A binder for this site must solve two chemical problems at once. The edge of a β-sheet offers backbone groups that need hydrogen-bond partners in the proper register, while the side chains around it mix nonpolar patches, which tend to be buried, with charges, which need water or a counter-charge. The target is a bacterial mannose-6-phosphate isomerase type II C-terminal domain-containing protein, and the binder is an 83-residue minibinder.

Target sequence: MTESDGYKVKRITVVPGGRLSLQSHQHRAEHWVVVTGIATVTVGENVQEVAMNGHVHIPLQAKHRLENYTDDLVVLIEVQSGLYLGEDDIKRYEDIYGRD

Starting binder sequence: LSKLSAKARQKLFELGIMAIVTYARKAGMPVEGRIIYDYEYDKKGNPIRPIVIETEYTIEPSGNKAYMRALRRLINFFKKLFQ

Structure prediction before any mutation:
């Protein structure tokens, strides 16, 4: 029963030029709702711009990234559901701001 | 819902999150809140500025199936407000 794992609800604010690095999760799915701004969202190999009121489903194990290429803040809601919501359930595929 | 200004929508969103957290706590579900910052770093590894700010609420499950169904309905209703 997946509801036995509870929920995490996040408000995520990404500054202009910021990003959430490419990542995946083995045991949780995510739903993103953009509240403010325009987010450039990667899910698998699909890249799309998601504006205010847009939403994105991120299934289990899907690689995903969020980038803010705009001059405004991006604010989104993330709801996590799944069998395990521990913070160690993450695989990262990118360095965050360290490469020349 | 689509008639609200961006500022009013953000305030409504914040109230919705607090309503979800308040219900969970009243239903006996522990809720932990925290703020997480990711920073931009320079070549030497020094933090320059925050680039992502996350306000996270972790809601522990209840063994009471009715409370969990009600929480899920509240979360889904909240998500629908912004679609």
């Amino acid at each position: 029963m997946t509801e036995s794992d509870g929920y995490k609800v996040k408000r995520i604010t990404v500054v202009p030029g910021g990003r959430l690095s490419l990542q995946s999760h083995q045991h949780r799915a995510e739903h993103w709702v953009v509240v403010t701004g325009i987010a450039t969202v990667t899910v698998g190999e699909n890249v799309q711009e998601v504006a205010m009121n847009g939403h994105v489903h991120i299934p289990l194990q899907a690689k995903h990234r969020l980038e803010n290429y705009t001059d405004d803040l991006v604010v989104l809601i993330e709801v996590q559901s799944g069998l395990y919501l521990g913070e160690d359930d993450i695989k990262r595929y990118e360095d965050i701001y360290g490469r020349d | 819902l689509s008639k609200l200004s961006a500022k009013a929508r953000q305030k409504l969103f914040e109230l919705g999150i607090m309503a979800i957290v308040t219900y969970a706590r009243k239903a006996g579900m522990p809720v932990e809140g925290r703020i997480i910052y990711d920073y931009e770093y320079d070549k030497k590894g020094n933090p320059i500025r925050p680039i992502v700010i996350e306000t996270e609420y972790t809601i522990e499950p209840s063994g009471n199936k009715a409370y969990m169904r009600a929480l899920r309905r509240l979360i889904n209703f909240f998500k629908k407000l912004f679609q």

All structures and outcomes here are computed predictions of the interface, with no experiment behind them.

In the starting model, binder residues 51 to 59, in the second strand, run antiparallel to the target segment from Tyr7 to Val15. The binder's first helix reaches target Arg11, Val35, Asn53 and Ile77, and its second helix covers target Tyr7 and Val79. Each candidate is made from the best design so far and compared with it.

The first candidate carries T58Y, in the second strand, and the modelled interface deteriorates sharply. Binder Thr58 rests against target Lys8, but with tyrosine there the binder cannot be placed reliably. Threonine is small and β-branched, so the much larger ring may simply not fit at this point in the pairing.

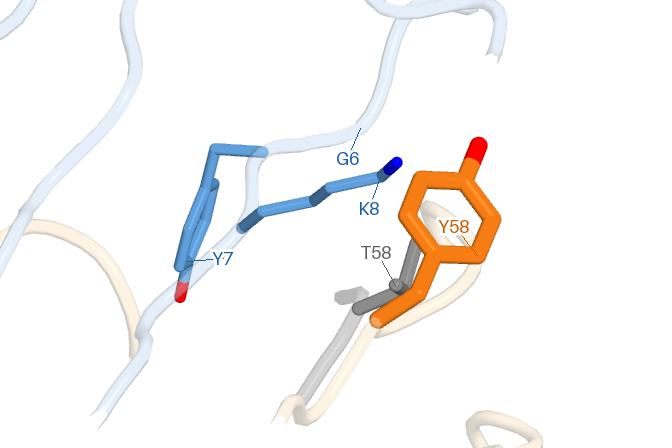
T58Y is shown near target Gly6, Tyr7 and Lys8, with the old side chain in gray, the new one in orange and target residues in blue. These views use one predicted model apiece and draw its polar contacts as dashes; the text counts only contacts that most of the models share.

The mutation T55I, in the same strand, has a neutral predicted effect and is not kept. Both residues make a backbone hydrogen bond with target Arg11. Isoleucine adds packing against that arginine, while binder Lys79 loses contact with target His31. Both side chains are β-branched, which may be why either serves.

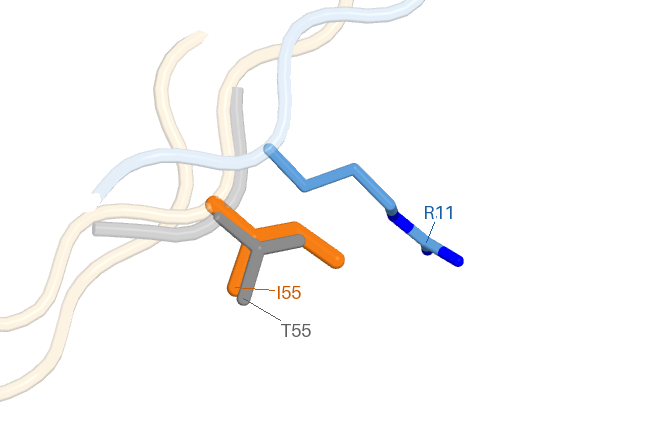
T55I is shown beside target Arg11.

R49V, near the start of the second strand, brings a large predicted loss. Binder Arg49 has no persistent partner on the target, yet the valine candidate has no dependable binding mode. The contacts do not explain this result.

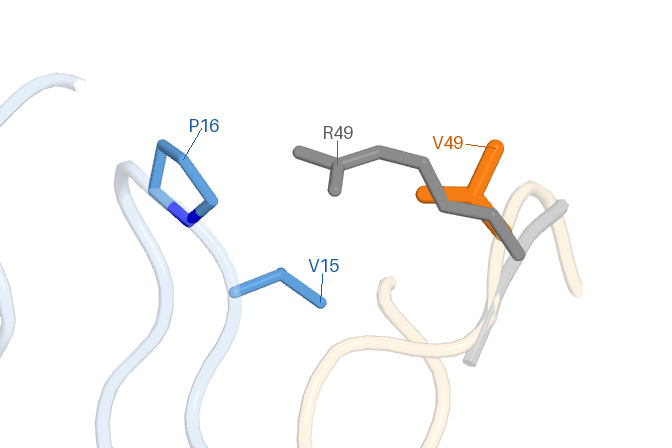
R49V is shown near target Val15 and Pro16.

The strand mutation I53A is disfavored by the calculation. The backbone hydrogen bond to target Thr13 survives, and binder Ile17 and Asp38 even gain contacts with target Val9 and Arg99, respectively. Alanine has a lower β-strand propensity than isoleucine, so the cost may lie in a less well-organized strand.

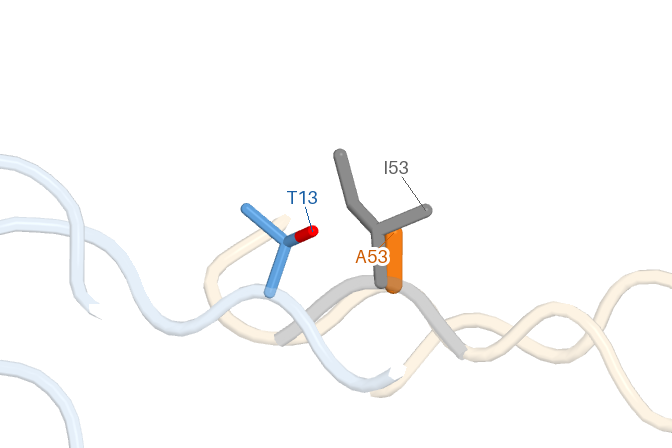
I53A is shown opposite target Thr13.

A candidate combining R9L in the first helix with I51Y in the second strand is far inferior by the score. Beforehand, binder Arg9 hydrogen-bonds to target Asn53, and binder Ile51 pairs with the backbone of target Val15 while touching both Val15 and Tyr97. Afterwards, no trustworthy arrangement emerges. Leucine cannot make the side-chain hydrogen bond, and tyrosine may crowd the strand, but neither mutation can be blamed alone.

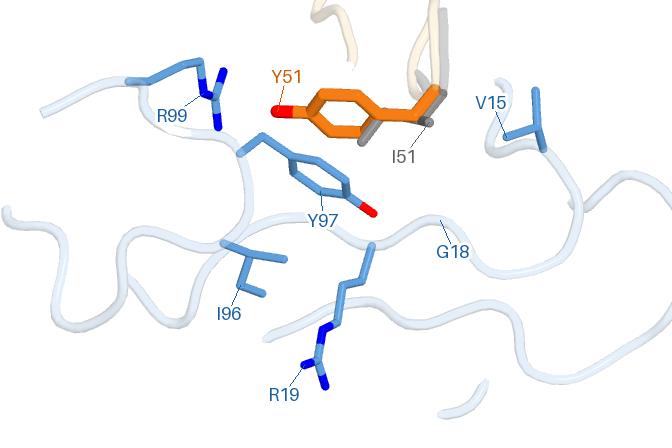
I51Y is shown among target Val15, Gly18, Arg19, Ile96, Tyr97 and Arg99.

With E14D, in the first helix, the modelled interface improves, and this becomes the best design so far. Aspartate keeps glutamate's salt bridge to target Arg11 on a side chain shorter by one methylene. Binder Arg9 gains a hydrogen bond to the backbone of target Val35, while binder Ile51 loses contact with target Tyr97. The shorter acid may let the helix settle more favorably while still pairing the charge.

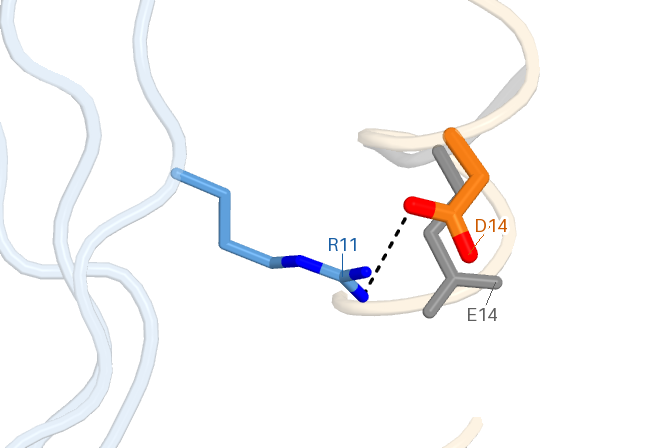
E14D is shown with target Arg11.

G63P, in the loop after the second strand, leaves the prediction essentially unchanged and is set aside. Neither glycine nor proline holds a contact with the target, although binder Arg9 picks up a hydrogen bond to the backbone of target Val34. Stiffening this loop seems to matter little.

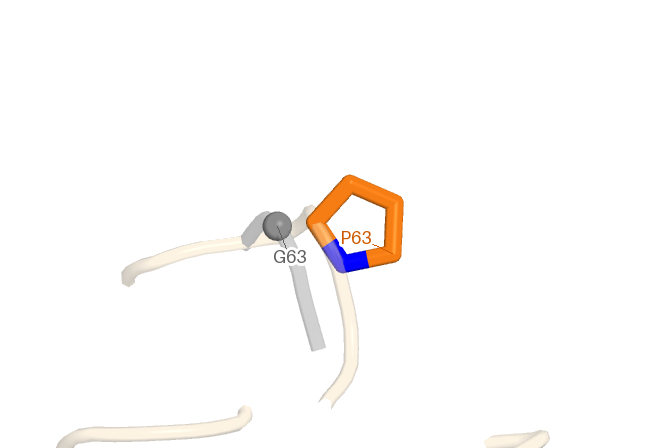
G63P is shown with no target residue close enough to be drawn.

The strand mutation V52A yields a predicted gain and is carried forward with E14D. Valine touches target Val14 and Leu20, whereas alanine in this model touches only Val14. Other contacts appear along the strand: binder Ile51 meets target Gly18, binder Thr58 hydrogen-bonds to target Lys8, and binder Ile59 leans on target Tyr7. Removing a little bulk plausibly lets the whole strand seat better.

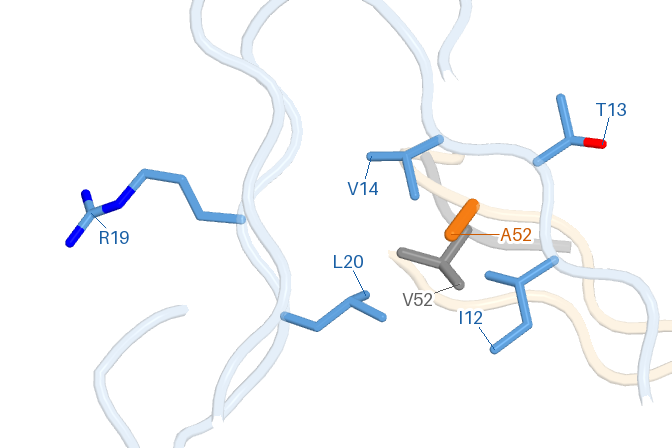
V52A is shown near target Ile12, Thr13, Val14, Arg19 and Leu20.

For I59G, at the far end of that strand, the predicted effect is strongly negative. Binder Ile59 supplies both a backbone hydrogen bond and packing to target Tyr7, and with glycine the binder's position becomes uncertain. Glycine removes the side chain and frees the backbone, which could fray the end of the pairing.

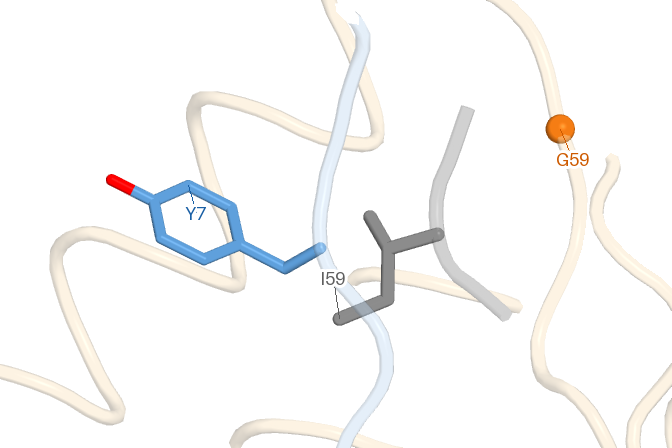
I59G is shown beside target Tyr7, with the variant laid onto the earlier design's pose.

The candidate with I53Y is inferior by the score. Tyrosine retains the backbone bond to target Thr13 and adds packing against it. However, binder Thr58 loses its hydrogen bond to target Lys8, and binder Ile59 and Ile75 lose their packing with target Tyr7 and Val79, respectively. Replacing the β-branched residue may disturb the strand's seating well beyond the mutated position.

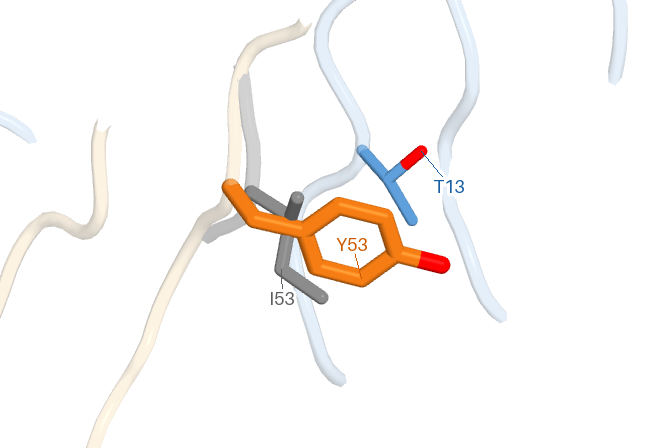
I53Y is shown opposite target Thr13.

Together, T55W in the second strand and F78N in the second helix cause a large predicted loss. In the best design so far, binder Thr55 pairs with the backbone of target Arg11, and binder Phe78 lies against target Ile77. The candidate gives no reliable complex to inspect. Tryptophan may be too bulky, or asparagine too polar for its nonpolar surroundings, and the two effects cannot be separated.

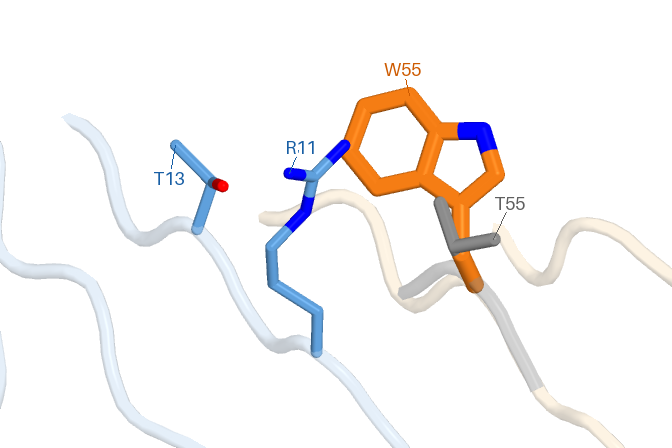
T55W is shown near target Arg11 and Thr13.

Y57Q, also in the pairing strand, is heavily disfavored by the calculation. Binder Tyr57 makes a backbone hydrogen bond with target Val9. Glutamine could in principle do the same, yet the docking becomes ill-defined. That contact offers no explanation, though the ring might help support the binder's own fold.

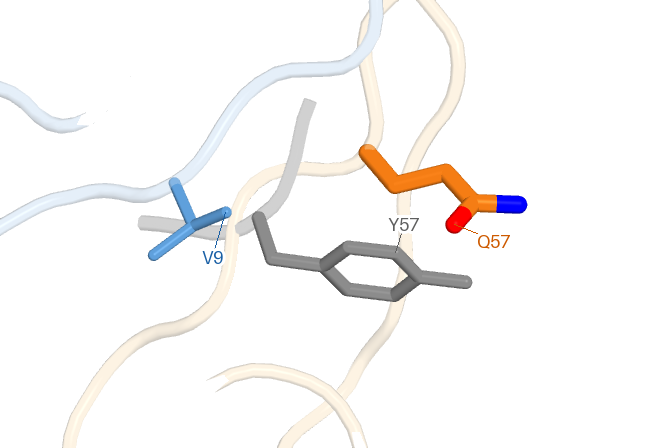
Y57Q is shown opposite target Val9.

With I53W, the modelled interface deteriorates. Tryptophan preserves the backbone bond to target Thr13 and spreads over target Thr13 and Val15, so added contact does not guarantee a better design. A small residue and two aromatic ones all fall short of isoleucine here, which suggests that its β-branched shape is what counts.

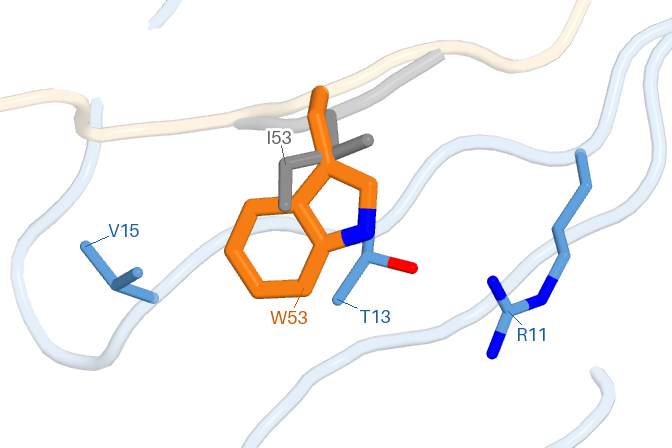
I53W is shown with target Arg11, Thr13 and Val15.

Y41F, in the first strand, is about level by the score and is not adopted. Binder Tyr41 touches target Gly98, while phenylalanine, lacking the hydroxyl, makes no lasting contact. Binder Ile75 also loses touch with target Val79. Neither contact appears decisive in this setting.

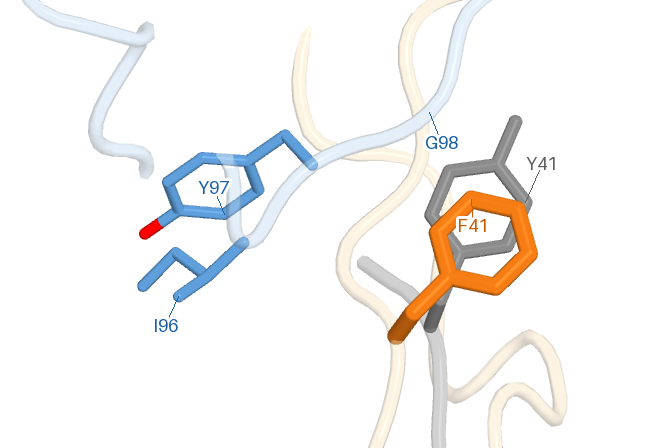
Y41F is shown near target Ile96, Tyr97 and Gly98.

The predicted effect of F13L, in the first helix, is positive, and the mutation joins E14D and V52A. Leucine keeps phenylalanine's contacts with target Val35 and Ile77 and adds target Arg11. Binder Ala6 now reaches target Thr36, and binder Phe82 reaches target Val35 and Ile77. A smaller, more adaptable hydrophobic side chain probably lets both helices close in on this patch.

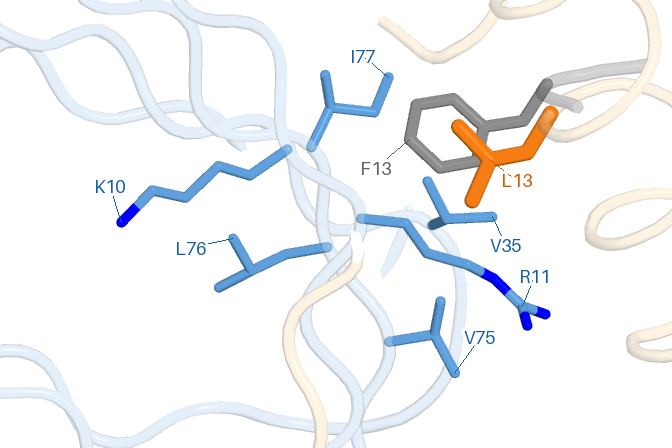
F13L is shown among target Lys10, Arg11, Val35, Val75, Leu76 and Ile77.

E54Q, in the middle of the second strand, produces no appreciable predicted gain or loss, so glutamate stays. The salt bridge to target Lys10 becomes a hydrogen bond, and packing against target Ile12 persists. A neutral polar group of similar size apparently satisfies the lysine about as well.

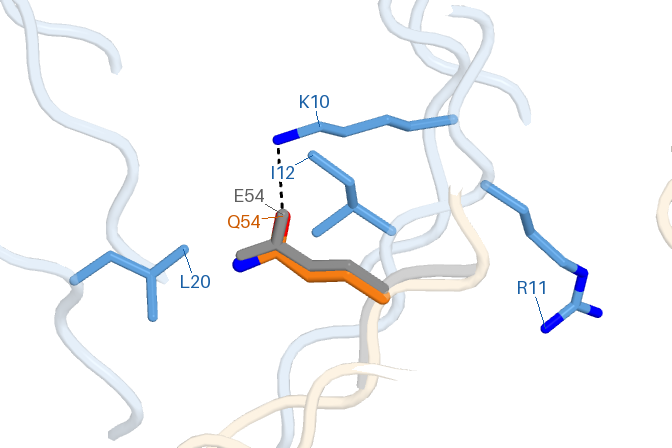
E54Q is shown with target Lys10, Arg11, Ile12 and Leu20.

A candidate with R72M and F78V, both in the second helix, is superior by the score, and both mutations are kept. Binder Arg72 only grazes target Tyr7, whereas methionine packs against target Met1. At binder position 78, valine merely brushes target Ile77, which phenylalanine contacts more fully. Binder Asp14 gains packing with target Arg11, and binder Phe82 withdraws from target Ile77. Less charge at one position or less bulk at the other could help the helix fit, but the credit belongs to the pair.

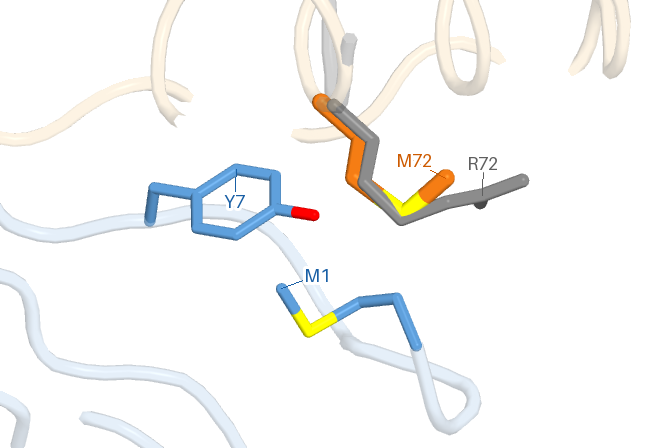
R72M is shown near target Met1 and Tyr7.

The loop mutation K43Y leaves the modelled interface about as good as before and is not retained. Binder Lys43 touches target Gly98 and forms a backbone hydrogen bond with it, and tyrosine keeps neither interaction. As with Y41F, contact with this glycine near the end of the target chain seems dispensable.

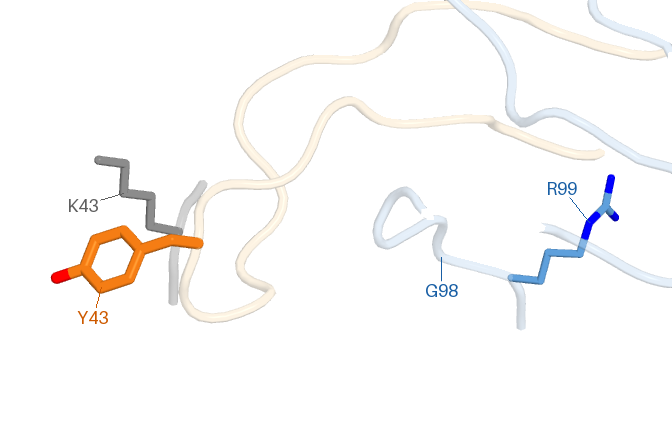
K43Y is shown near target Gly98 and Arg99.

Combining I17T in the first helix with M72L in the second gives a predicted loss. Binder Ile17 lies against target Arg11, but threonine finds no stable partner. At binder position 72, leucine contacts target Tyr7 instead of Met1. Also lost are the packing of binder Leu13 on target Val35, that of binder Asp14 on target Arg11, and the hydrogen bond from binder Thr58 to target Lys8. The small, polar threonine may loosen the first helix, although M72L could contribute too.

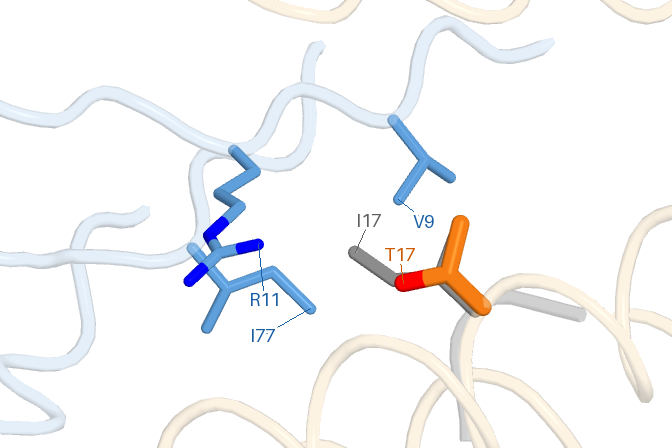
I17T is shown with target Val9, Arg11 and Ile77.

The best design overall is the candidate that adds R72M and F78V to E14D, V52A and F13L. It is far superior to the start by the score, and its interface is predicted with confidence.

Final binder sequence: LSKLSAKARQKLLDLGIMAIVTYARKAGMPVEGRIIYDYEYDKKGNPIRPIAIETEYTIEPSGNKAYMRALMRLINFVKKLFQ

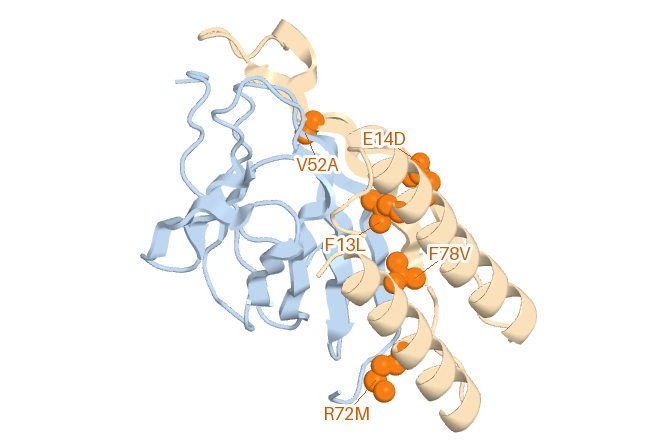
The final complex is shown with the target in pale blue, the binder in pale orange and the side chains that differ from the start as orange spheres.

The predictions favor, above all, a well-formed binder strand whose positions 51, 53, 55, 57 and 59 pair with the backbones of target Val15, Thr13, Arg11, Val9 and Tyr7. Most of these binder residues are β-branched: isoleucine at 51, 53 and 59, and threonine or isoleucine at 55, with tyrosine at 57. Between them, the favored binder has a small alanine at 52, threonine at 58, and polar partners for target Lys8 and Lys10, namely glutamate at 56 and glutamate or glutamine at 54.

Around the strand, the predictions favor helices that fit closely over the sheet. Binder Leu13 covers target Val35 and Ile77, a short acid at binder position 14 pairs with target Arg11, binder Ile17 flanks that arginine, and binder Arg9 hydrogen-bonds to target Val35 and Asn53. Nonpolar residues at binder positions 68, 71 and 75 cover target Tyr7, and binder Met72 and Val78 are supported as a pair.

The changes to avoid, by these predictions, are glycine at binder position 59, glutamine at 57, valine at 49, alanine at 53 and new aromatic bulk along the pairing strand. The evidence against that bulk is direct at positions 53 and 58, and only suggestive at 51 and 55, where it comes with a second mutation.